# Shaping a minibinder against a DUF4286 family protein

The surface this binder covers is the edge and neighbouring face of a beta sheet in a DUF4286 family protein from Alphaproteobacteria. It offers backbone groups for hydrogen bonding, a patch of valine and leucine, and several acidic side chains.

Target sequence: MKYARVINIELKSSQDLEIFYKKWEKWLPENMPKAVSRTLVRTSPNSTLMMAVYESEEIAESAREVVQKFFDLASEHMHDVVELHGEVMLD

Starting binder, 92 residues: SGEELTVEEVLSRLREALDRFGREPGPSRDEVLREMREIVRRVRRTGIRVRVIIIPDPEASDEEEARRLVRILRRVAVLLRFMDRLQGRESQ

Predicted starting complex, target first:
């Protein structure tokens, strides 16, 4: 069963977002498990929305710990995170 | 509790809280945090897992923090409806 995660992040400034993105861009290929899809959108000068779909909840949960490590490393650029997730129910 | 909630029931409470918080005088930081904790509990009763991470800004005033928290609540409402539709759940 595929598992979706939606993550909305508010950064301290547009400059912090640029730094955050460059760190994420380097972090992702070396650390994150494979996703069915992963899309990162800049939703304002200082905010992003990431939408990720994983093949299973188990993979998605392993990704959560890796993402948390990244948040810890990038926390100086961040204000807040809203994260929602659950099973994909579409055919 | 034992009873599951619908997403629309949670959104209704969210709308009422946001209306209250938009009136003068504005809410305190603690008032918005209390409501946010309650909203998170209610979202979980819909079967949608939610996590809100707030990184403190030691230089922000209490009023600035309260406004930031209200903006987070608005974002929760938007994302909650989006996730509900992604999971094939319908609002009433």
């Amino acid at each position: 069963m595929k598992y979706a995660r939606v993550i909305n992040i508010e950064l301290k400034s547009s400059q912090d977002l640029e730094i955050f993105y460059k760190k994420w861009e380097k972090w992702l290929p070396e650390n994150m498990p494979k996703a069915v899809s992963r899309t990162l959108v800049r939703t304002s000068p200082n905010s992003t929305l990431m939408m990720a779909v994983y093949e299973s909840e188990e993979i998605a949960e392993s990704a959560r710990e890796v993402v948390q490590k990244f948040f810890d490393l990038a926390s100086e650029h961040m204000h807040d995170v809203v994260e929602l997730h659950g099973e994909v129910m579409l055919d | 509790s034992g009873e599951e909630l619908t997403v629309e029931e949670v959104l209704s409470r969210l709308r009422e809280a946001l209306d209250r918080f938009g009136r003068e005088p504005g809410p305190s930081r603690d008032e918005v945090l209390r409501e946010m904790r309650e909203i998170v509990r209610r979202v979980r009763r819909t079967g949608i897992r939610v996590r809100v991470i707030i990184i403190p800004d030691p230089e922000a005033s209490d009023e600035e923090e309260a406004r930031r928290l209200v903006r987070i609540l608005r974002r929760v409402a938007v994302l909650l409806r989006f996730m509900d539709r992604l999971q094939g759940r319908e609002s009433q």

The binder's second strand pairs with the target between His79 and His85, while its third helix lies across the sheet. All structures and binding changes here are computed by a model, not measured. Each mutant is made from the best design so far and compared with it, and every change is in the binder.

## 1. Positions 21 and 55

In the binder's loops, Phe21 has no lasting target contact, while Ile55 rests against target Ser75, Met78 and His79 and shares a backbone hydrogen bond with His79. Which way does predicted affinity shift with phenylalanine 21 to leucine and isoleucine 55 to methionine?

Prediction: Neither way; it is likely about unchanged. Leu21 also lacks a partner, and Met55 keeps the same contacts. The starting design stays.

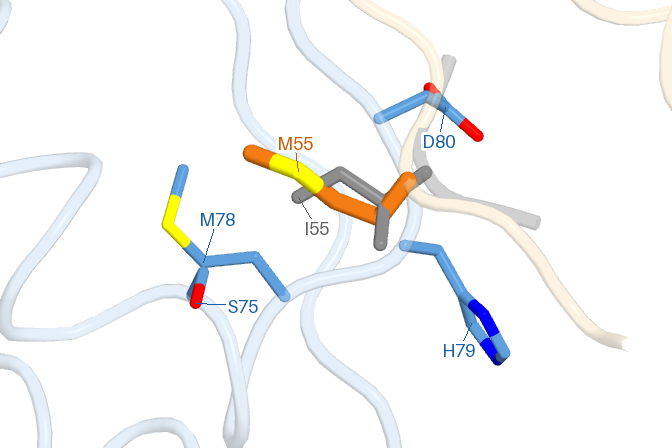
Isoleucine 55 to methionine, with the old side chain gray, the new one orange, and target Ser75, Met78, His79 and Asp80 blue. Only one of the repeated predictions is pictured each time, with dashes for its possible hydrogen bonds; the text goes by what most predictions agree on, which may be fewer bonds.

## 2. Position 55

Binder Ile55 sits at one end of the strand pairing, against target His79. Is the target expected to be bound less tightly after isoleucine 55 to methionine alone?

Prediction: No, about equally tightly. The packing and backbone bond persist, suggesting that either nonpolar side chain fits. The change is not kept.

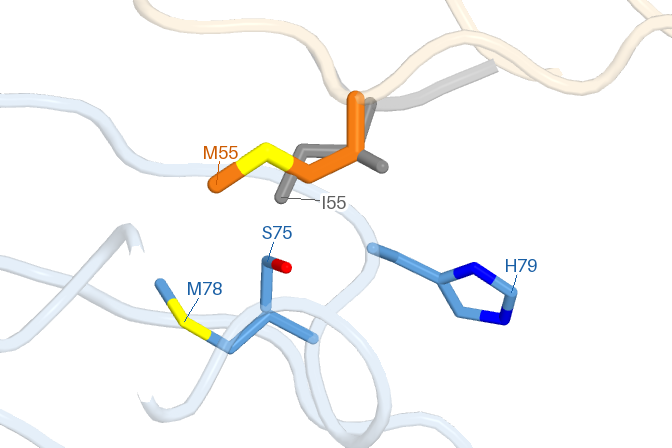
Isoleucine 55 to methionine, with target Ser75, Met78 and His79.

## 3. Positions 53 and 75

Ile53, on the binder's strand, packs against target Val81 and pairs with its backbone. Arg75, on the binder's helix, hydrogen bonds to target Asn8 and forms a salt bridge with Asp80. Do isoleucine 53 to valine and arginine 75 to lysine undermine what the design does well?

Prediction: Yes, they undermine it, and both are dropped. The model cannot place this mutant reliably. Lysine keeps the charge but may not reproduce arginine's hydrogen bonds, though this pair cannot show which change matters.

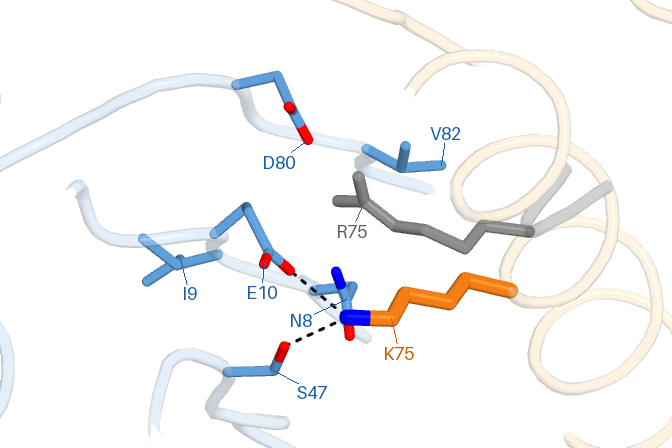
Arginine 75 to lysine, with target Asn8, Glu10, Asp80 and Val82.

## 4. Positions 72 and 75

Binder Ile72 leans on target Asp80, which also pairs with binder Arg75, a helical turn away. With isoleucine 72 to tyrosine and arginine 75 to tyrosine, would modelled binding be weaker or stronger?

Prediction: Much weaker, most likely, so neither is kept. No dependable bound arrangement emerges. Tyrosine cannot form the salt bridge, and two rings may crowd the site.

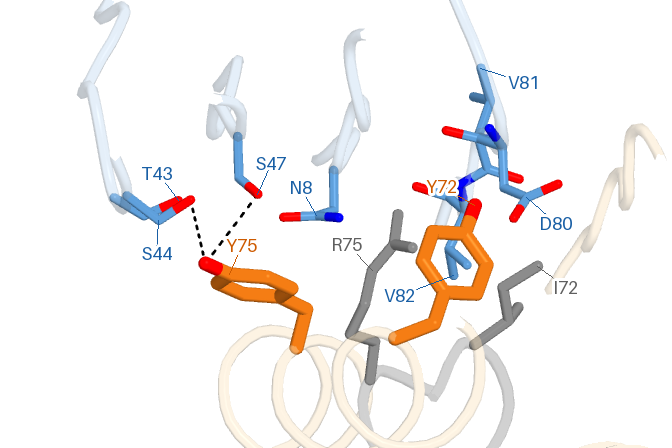
Isoleucine 72 and arginine 75 to tyrosine, with target Asn8, Asp80, Val81 and Val82.

## 5. Position 91

Ser91, in the binder's tail, has no regular partner on the target. Would you expect serine 91 to alanine to give a stronger or weaker binder?

Prediction: Neither; it is comparable to before. Alanine finds no partner either, so the lost hydroxyl probably matters little. Serine stays.

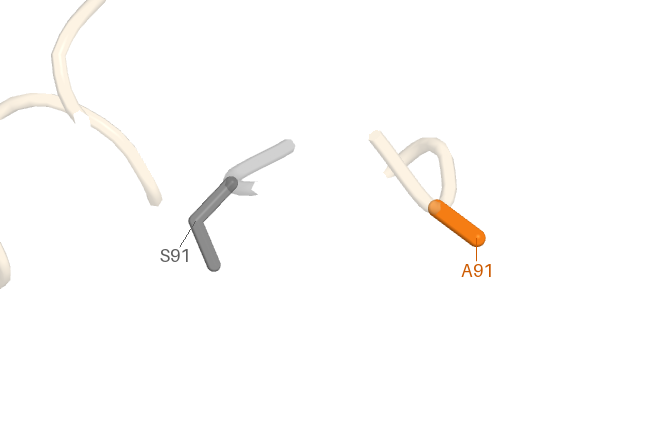
Serine 91 to alanine, with the old binder laid onto the new pose and no target residue near enough to draw.

## 6. Positions 68 and 86

On the binder's helix, Arg68 touches target His79, bonds to its backbone and forms a salt bridge with Asp80. Binder Leu86 only grazes target Ala4, Met89 and Leu90. Which way do arginine 68 to alanine and leucine 86 to alanine move predicted affinity?

Prediction: Downward; it likely drops, and both are discarded. The binder's placement becomes uncertain. Losing the arginine's bonds is a plausible cause, but the leucine may contribute.

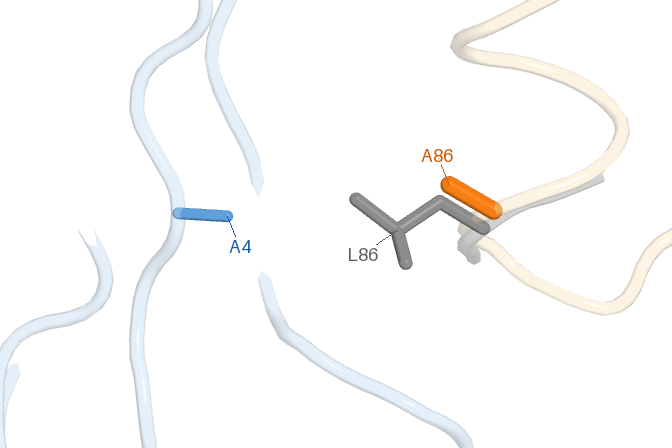
Leucine 86 to alanine, with target Ala4.

## 7. Positions 50 and 54

Along the binder's strand, Val50 meets target Leu84, and Ile54 brushes target His79 and Asp80. Should the target be held less tightly in the model after valine 50 to isoleucine and isoleucine 54 to valine?

Prediction: No, about as tightly. Both similar replacements keep their contacts, although binder Gln87 loses its hydrogen bond to the backbone of target Glu87. Neither carries forward.

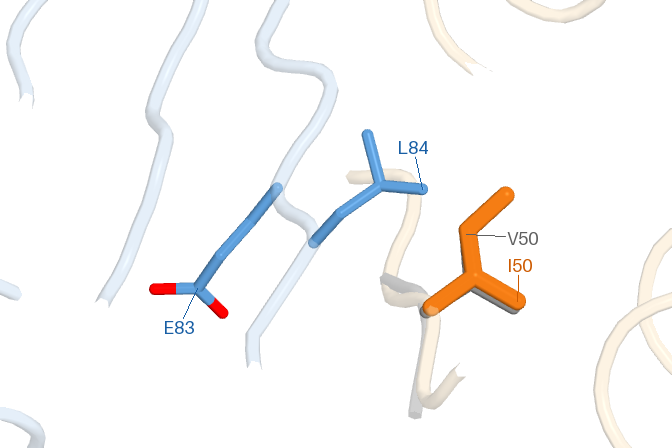
Valine 50 to isoleucine, with target Glu83 and Leu84.

## 8. Positions 49 and 72

Arg49, on the binder's strand, forms salt bridges with target Glu57 and Glu61, hydrogen bonds to Tyr3, and meets His85 through packing and backbone pairing. Binder Ile72 touches target Asp80. Do arginine 49 to glutamine and isoleucine 72 to tryptophan undercut the design?

Prediction: Yes, they undercut it and are set aside. The complex is too uncertain to read contacts from. Glutamine's missing charge, tryptophan's bulk or both could be responsible.

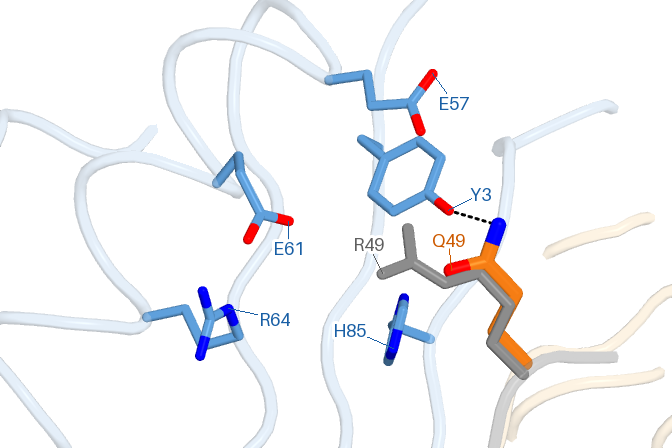
Arginine 49 to glutamine, with target Tyr3, Glu57, Glu61, Arg64 and His85.

## 9. Position 63

Glu63 lies early in the binder's third helix, without a stable target contact. Would glutamate 63 to proline make predicted binding weaker or stronger?

Prediction: Much stronger, most likely, and this becomes the best design so far. Pro63 makes no stable contact either, while binder Arg51 gains packing against target Arg64. The contacts hardly explain so large a gain. Proline restricts the backbone and may steady the start of the helix.

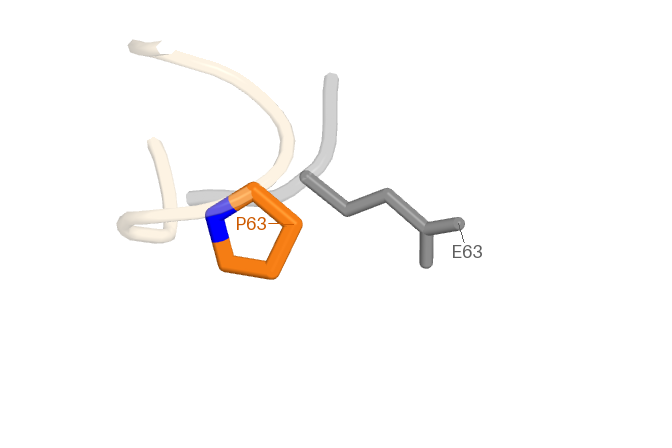
Glutamate 63 to proline, with no target residue near enough to draw.

## 10. Positions 27 and 47

Binder loop residues Pro27 and Gly47 have no consistent hold on the target. With proline 27 to leucine and glycine 47 to arginine, would you expect a stronger or weaker binder?

Prediction: Stronger, and both join Pro63 in the best design so far. Leu27 stays out of the interface, and Arg47 just brushes target His85. Added positive charge may suit this acidic surface, but the contacts offer no clear explanation.

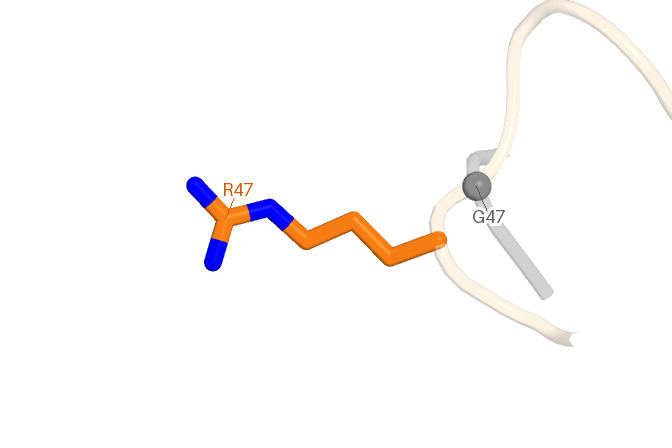
Glycine 47 to arginine, with no target residue near enough to draw.

## 11. Positions 49 and 75

Binder Arg49 pairs with target Glu57 and Glu61, and binder Arg75 with target Asp80 and Asn8. In which direction do arginine 49 to methionine and arginine 75 to isoleucine shift computed affinity?

Prediction: Downward; it likely falls steeply, so the arginines stay. Met49 keeps only the contacts with target His85, and Ile75 merely rests on target Asn8 and Val82. Binder Arg71 picks up a salt bridge to target Asp80, apparently too little to replace the lost polar bonds.

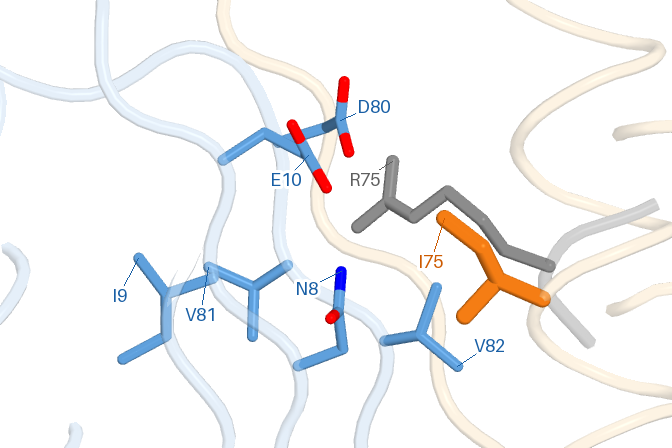
Arginine 75 to isoleucine, with target Asn8, Glu10, Asp80 and Val82.

## 12. Positions 49 and 54

Binder Arg49 reaches target Tyr3, Glu57 and Glu61, while binder Ile54 skims target His79 and Asp80. Will the modelled grip loosen after arginine 49 to tyrosine and isoleucine 54 to lysine?

Prediction: Yes, greatly, and neither is kept. Tyr49 holds target His85 but loses the salt bridges and the bond to Tyr3. Lys54 remains peripheral, so its charge probably cannot substitute for the one removed.

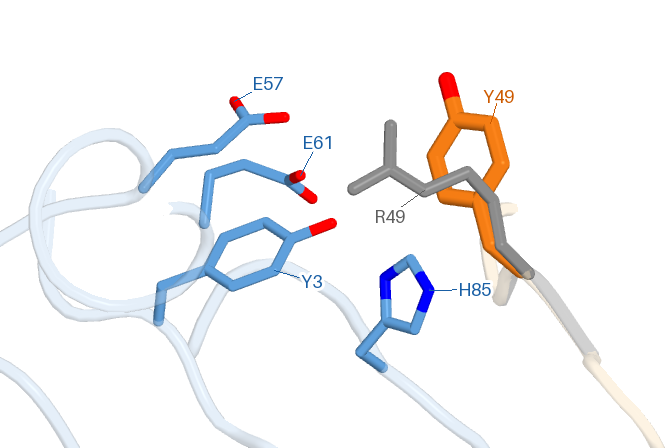
Arginine 49 to tyrosine, with target Tyr3, Glu57, Glu61 and His85.

## 13. Position 27

Binder Leu27 has no steady partner on the target. Does the reversal, leucine 27 to proline, undermine the best design so far?

Prediction: No, it keeps pace. Proline makes no contact either. Because this mutant retains Arg47, the gain in mutant 10 appears to come from that arginine. The design continues with Leu27.

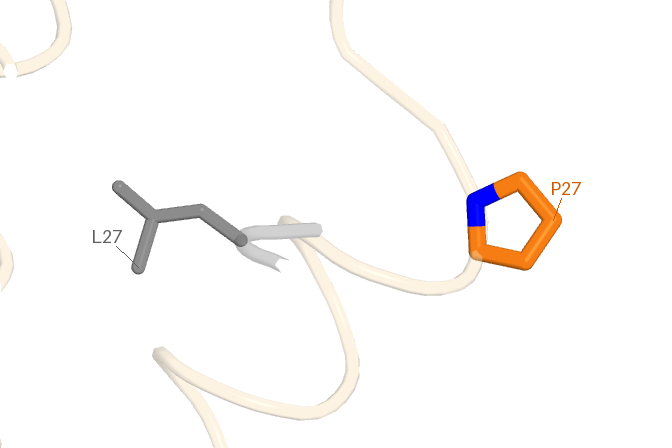
Leucine 27 to proline, with the old binder laid onto the new pose and no target residue near enough to draw.

## 14. Position 48

Ile48, just before the binder's pairing strand, sits against target Leu84. Would isoleucine 48 to methionine weaken or strengthen predicted binding?

Prediction: Probably neither; it is roughly equal, and isoleucine stays. Met48 reaches target His85 as well as Leu84, but contacts elsewhere with target Ala4 and Glu87 disappear. These effects may offset each other.

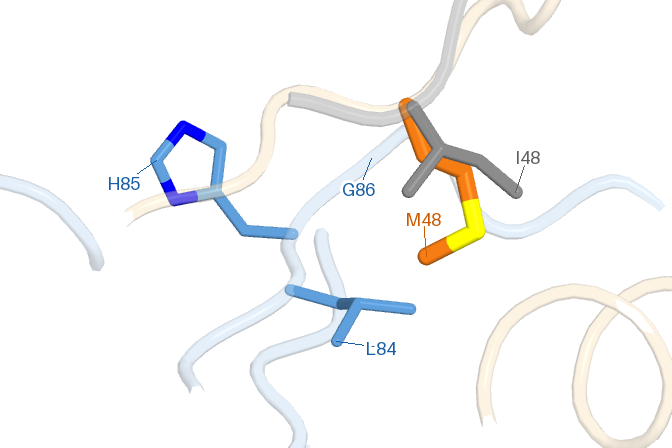
Isoleucine 48 to methionine, with target Leu84, His85 and Gly86.

## 15. Position 72

Binder Ile72 lies between Arg68 and Arg75 on the helix, touching target Asp80. After isoleucine 72 to histidine, would you expect a stronger or weaker binder?

Prediction: Far weaker, so the change is dropped. His72 still touches Asp80, but binder Arg75 loses its bond to the backbone of target Asn8 and gains a salt bridge with Glu10. Binder Val76 and Leu79 lose packing against target Val82 and Asn8, respectively. A ring here may unseat the helix, which would also fit the tyrosine and tryptophan mutants.

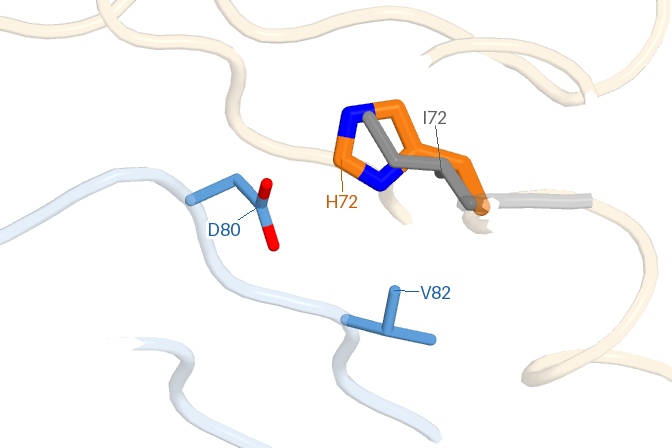
Isoleucine 72 to histidine, with target Asp80 and Val82.

## 16. Position 53

Binder Ile53 now packs against target Phe71 as well as Val81. Which way does isoleucine 53 to valine shift predicted affinity?

Prediction: Neither way; it likely holds level, and isoleucine stays. Val53 loses Phe71 but keeps both packing and backbone pairing with Val81. This tolerance points to Lys75 as the likelier problem in mutant 3, although the surrounding design differs.

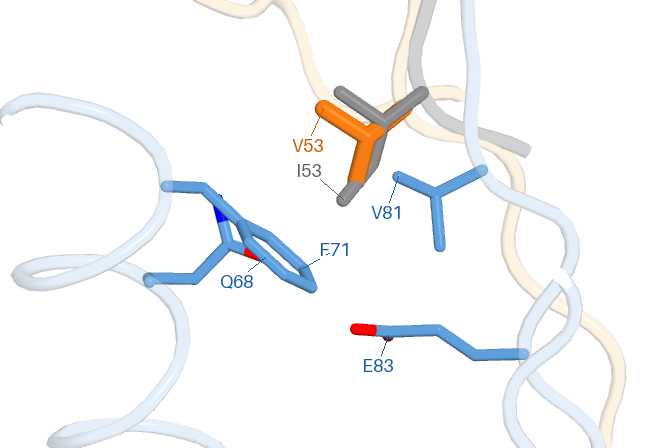
Isoleucine 53 to valine, with target Gln68, Phe71, Val81 and Glu83.

## 17. Positions 47 and 50

Binder Arg47 grazes target His85, and binder Val50 now only skims target Val82, Glu83 and Leu84. Is the target expected to be bound less tightly after arginine 47 to tyrosine and valine 50 to asparagine?

Prediction: Yes, far less tightly, and both are rejected. The model settles on no trustworthy arrangement. Polar asparagine may suit the strand poorly, and the benefit of Arg47 may be lost, but the two effects cannot be separated.

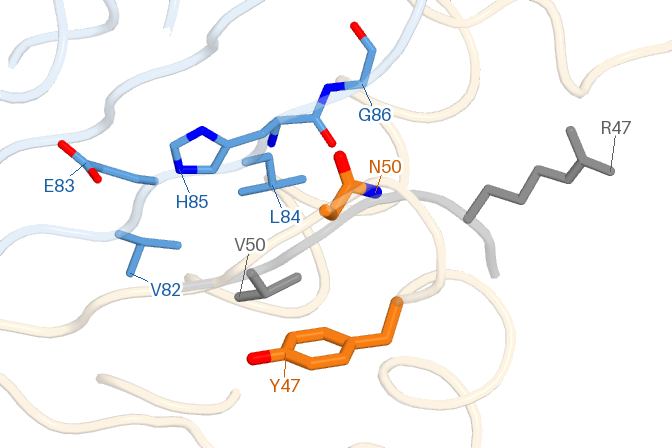
Arginine 47 to tyrosine and valine 50 to asparagine, laid onto the earlier design's pose, with target Val82 through Gly86.

## 18. Position 55

Binder Ile55 lies against target Met78 and His79, with a backbone bond to the latter. Does isoleucine 55 to histidine undermine what the design does well?

Prediction: Yes, it undermines it, so isoleucine stays. His55 keeps those contacts and adds target Ser75, so the contacts do not explain the decline. Since methionine is tolerated, this site may prefer a nonpolar side chain.

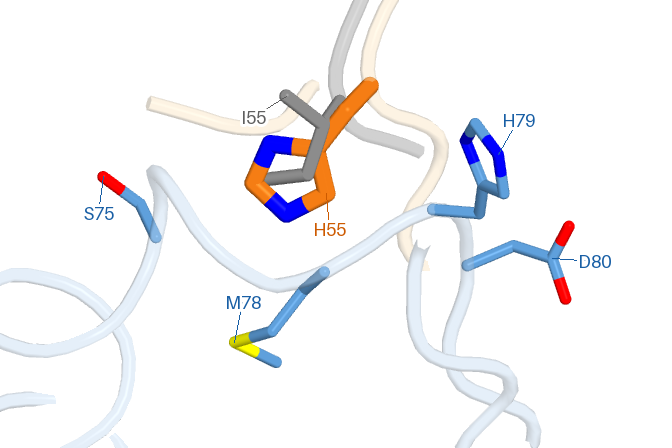
Isoleucine 55 to histidine, with target Ser75, Met78, His79 and Asp80.

## What this target wants from a binder

The best design overall carries proline 27 to leucine, glycine 47 to arginine and glutamate 63 to proline. It is predicted to bind far better than the start, with a confidently modelled interface.

Final sequence: SGEELTVEEVLSRLREALDRFGREPGLSRDEVLREMREIVRRVRRTRIRVRVIIIPDPEASDPEEARRLVRILRRVAVLLRFMDRLQGRESQ

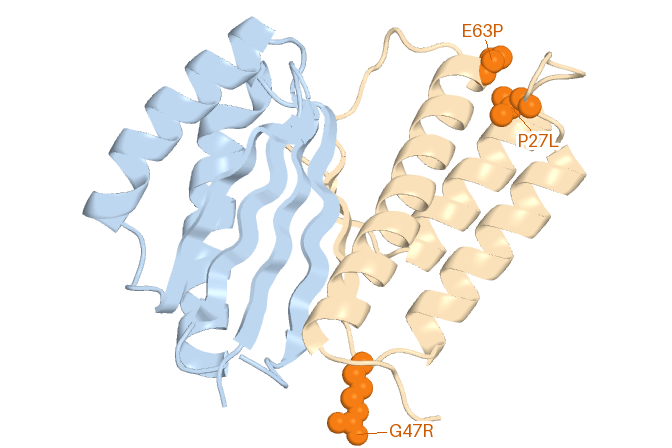
The final complex, with the target pale blue, the binder pale orange and side chains that differ from the start as orange spheres.

The predictions favor backbone pairing of binder positions 49, 51, 53 and 55 with target His85, Glu83, Val81 and His79. Beside this, the binder's nonpolar Ile48, Val76, Leu79, Leu80 and Met83 cover the patch around target Val6, Val82 and Leu84.

They also favor arginines facing the acidic groups: binder Arg49 for target Glu57 and Glu61, and binder Arg68 and Arg75 for target Asp80. Every mutant replacing one fares worse, though each also carries a second change. The gains come from outside the central contacts, with proline at binder position 63 and, apparently, arginine at 47.

Similar nonpolar replacements are tolerated at binder positions 48, 50, 53, 54 and 55, and isoleucine is the best tried at 72. The predictions argue against histidine at 55 or 72 and, less directly, against larger rings at 72, asparagine at 50 and even lysine in place of Arg75.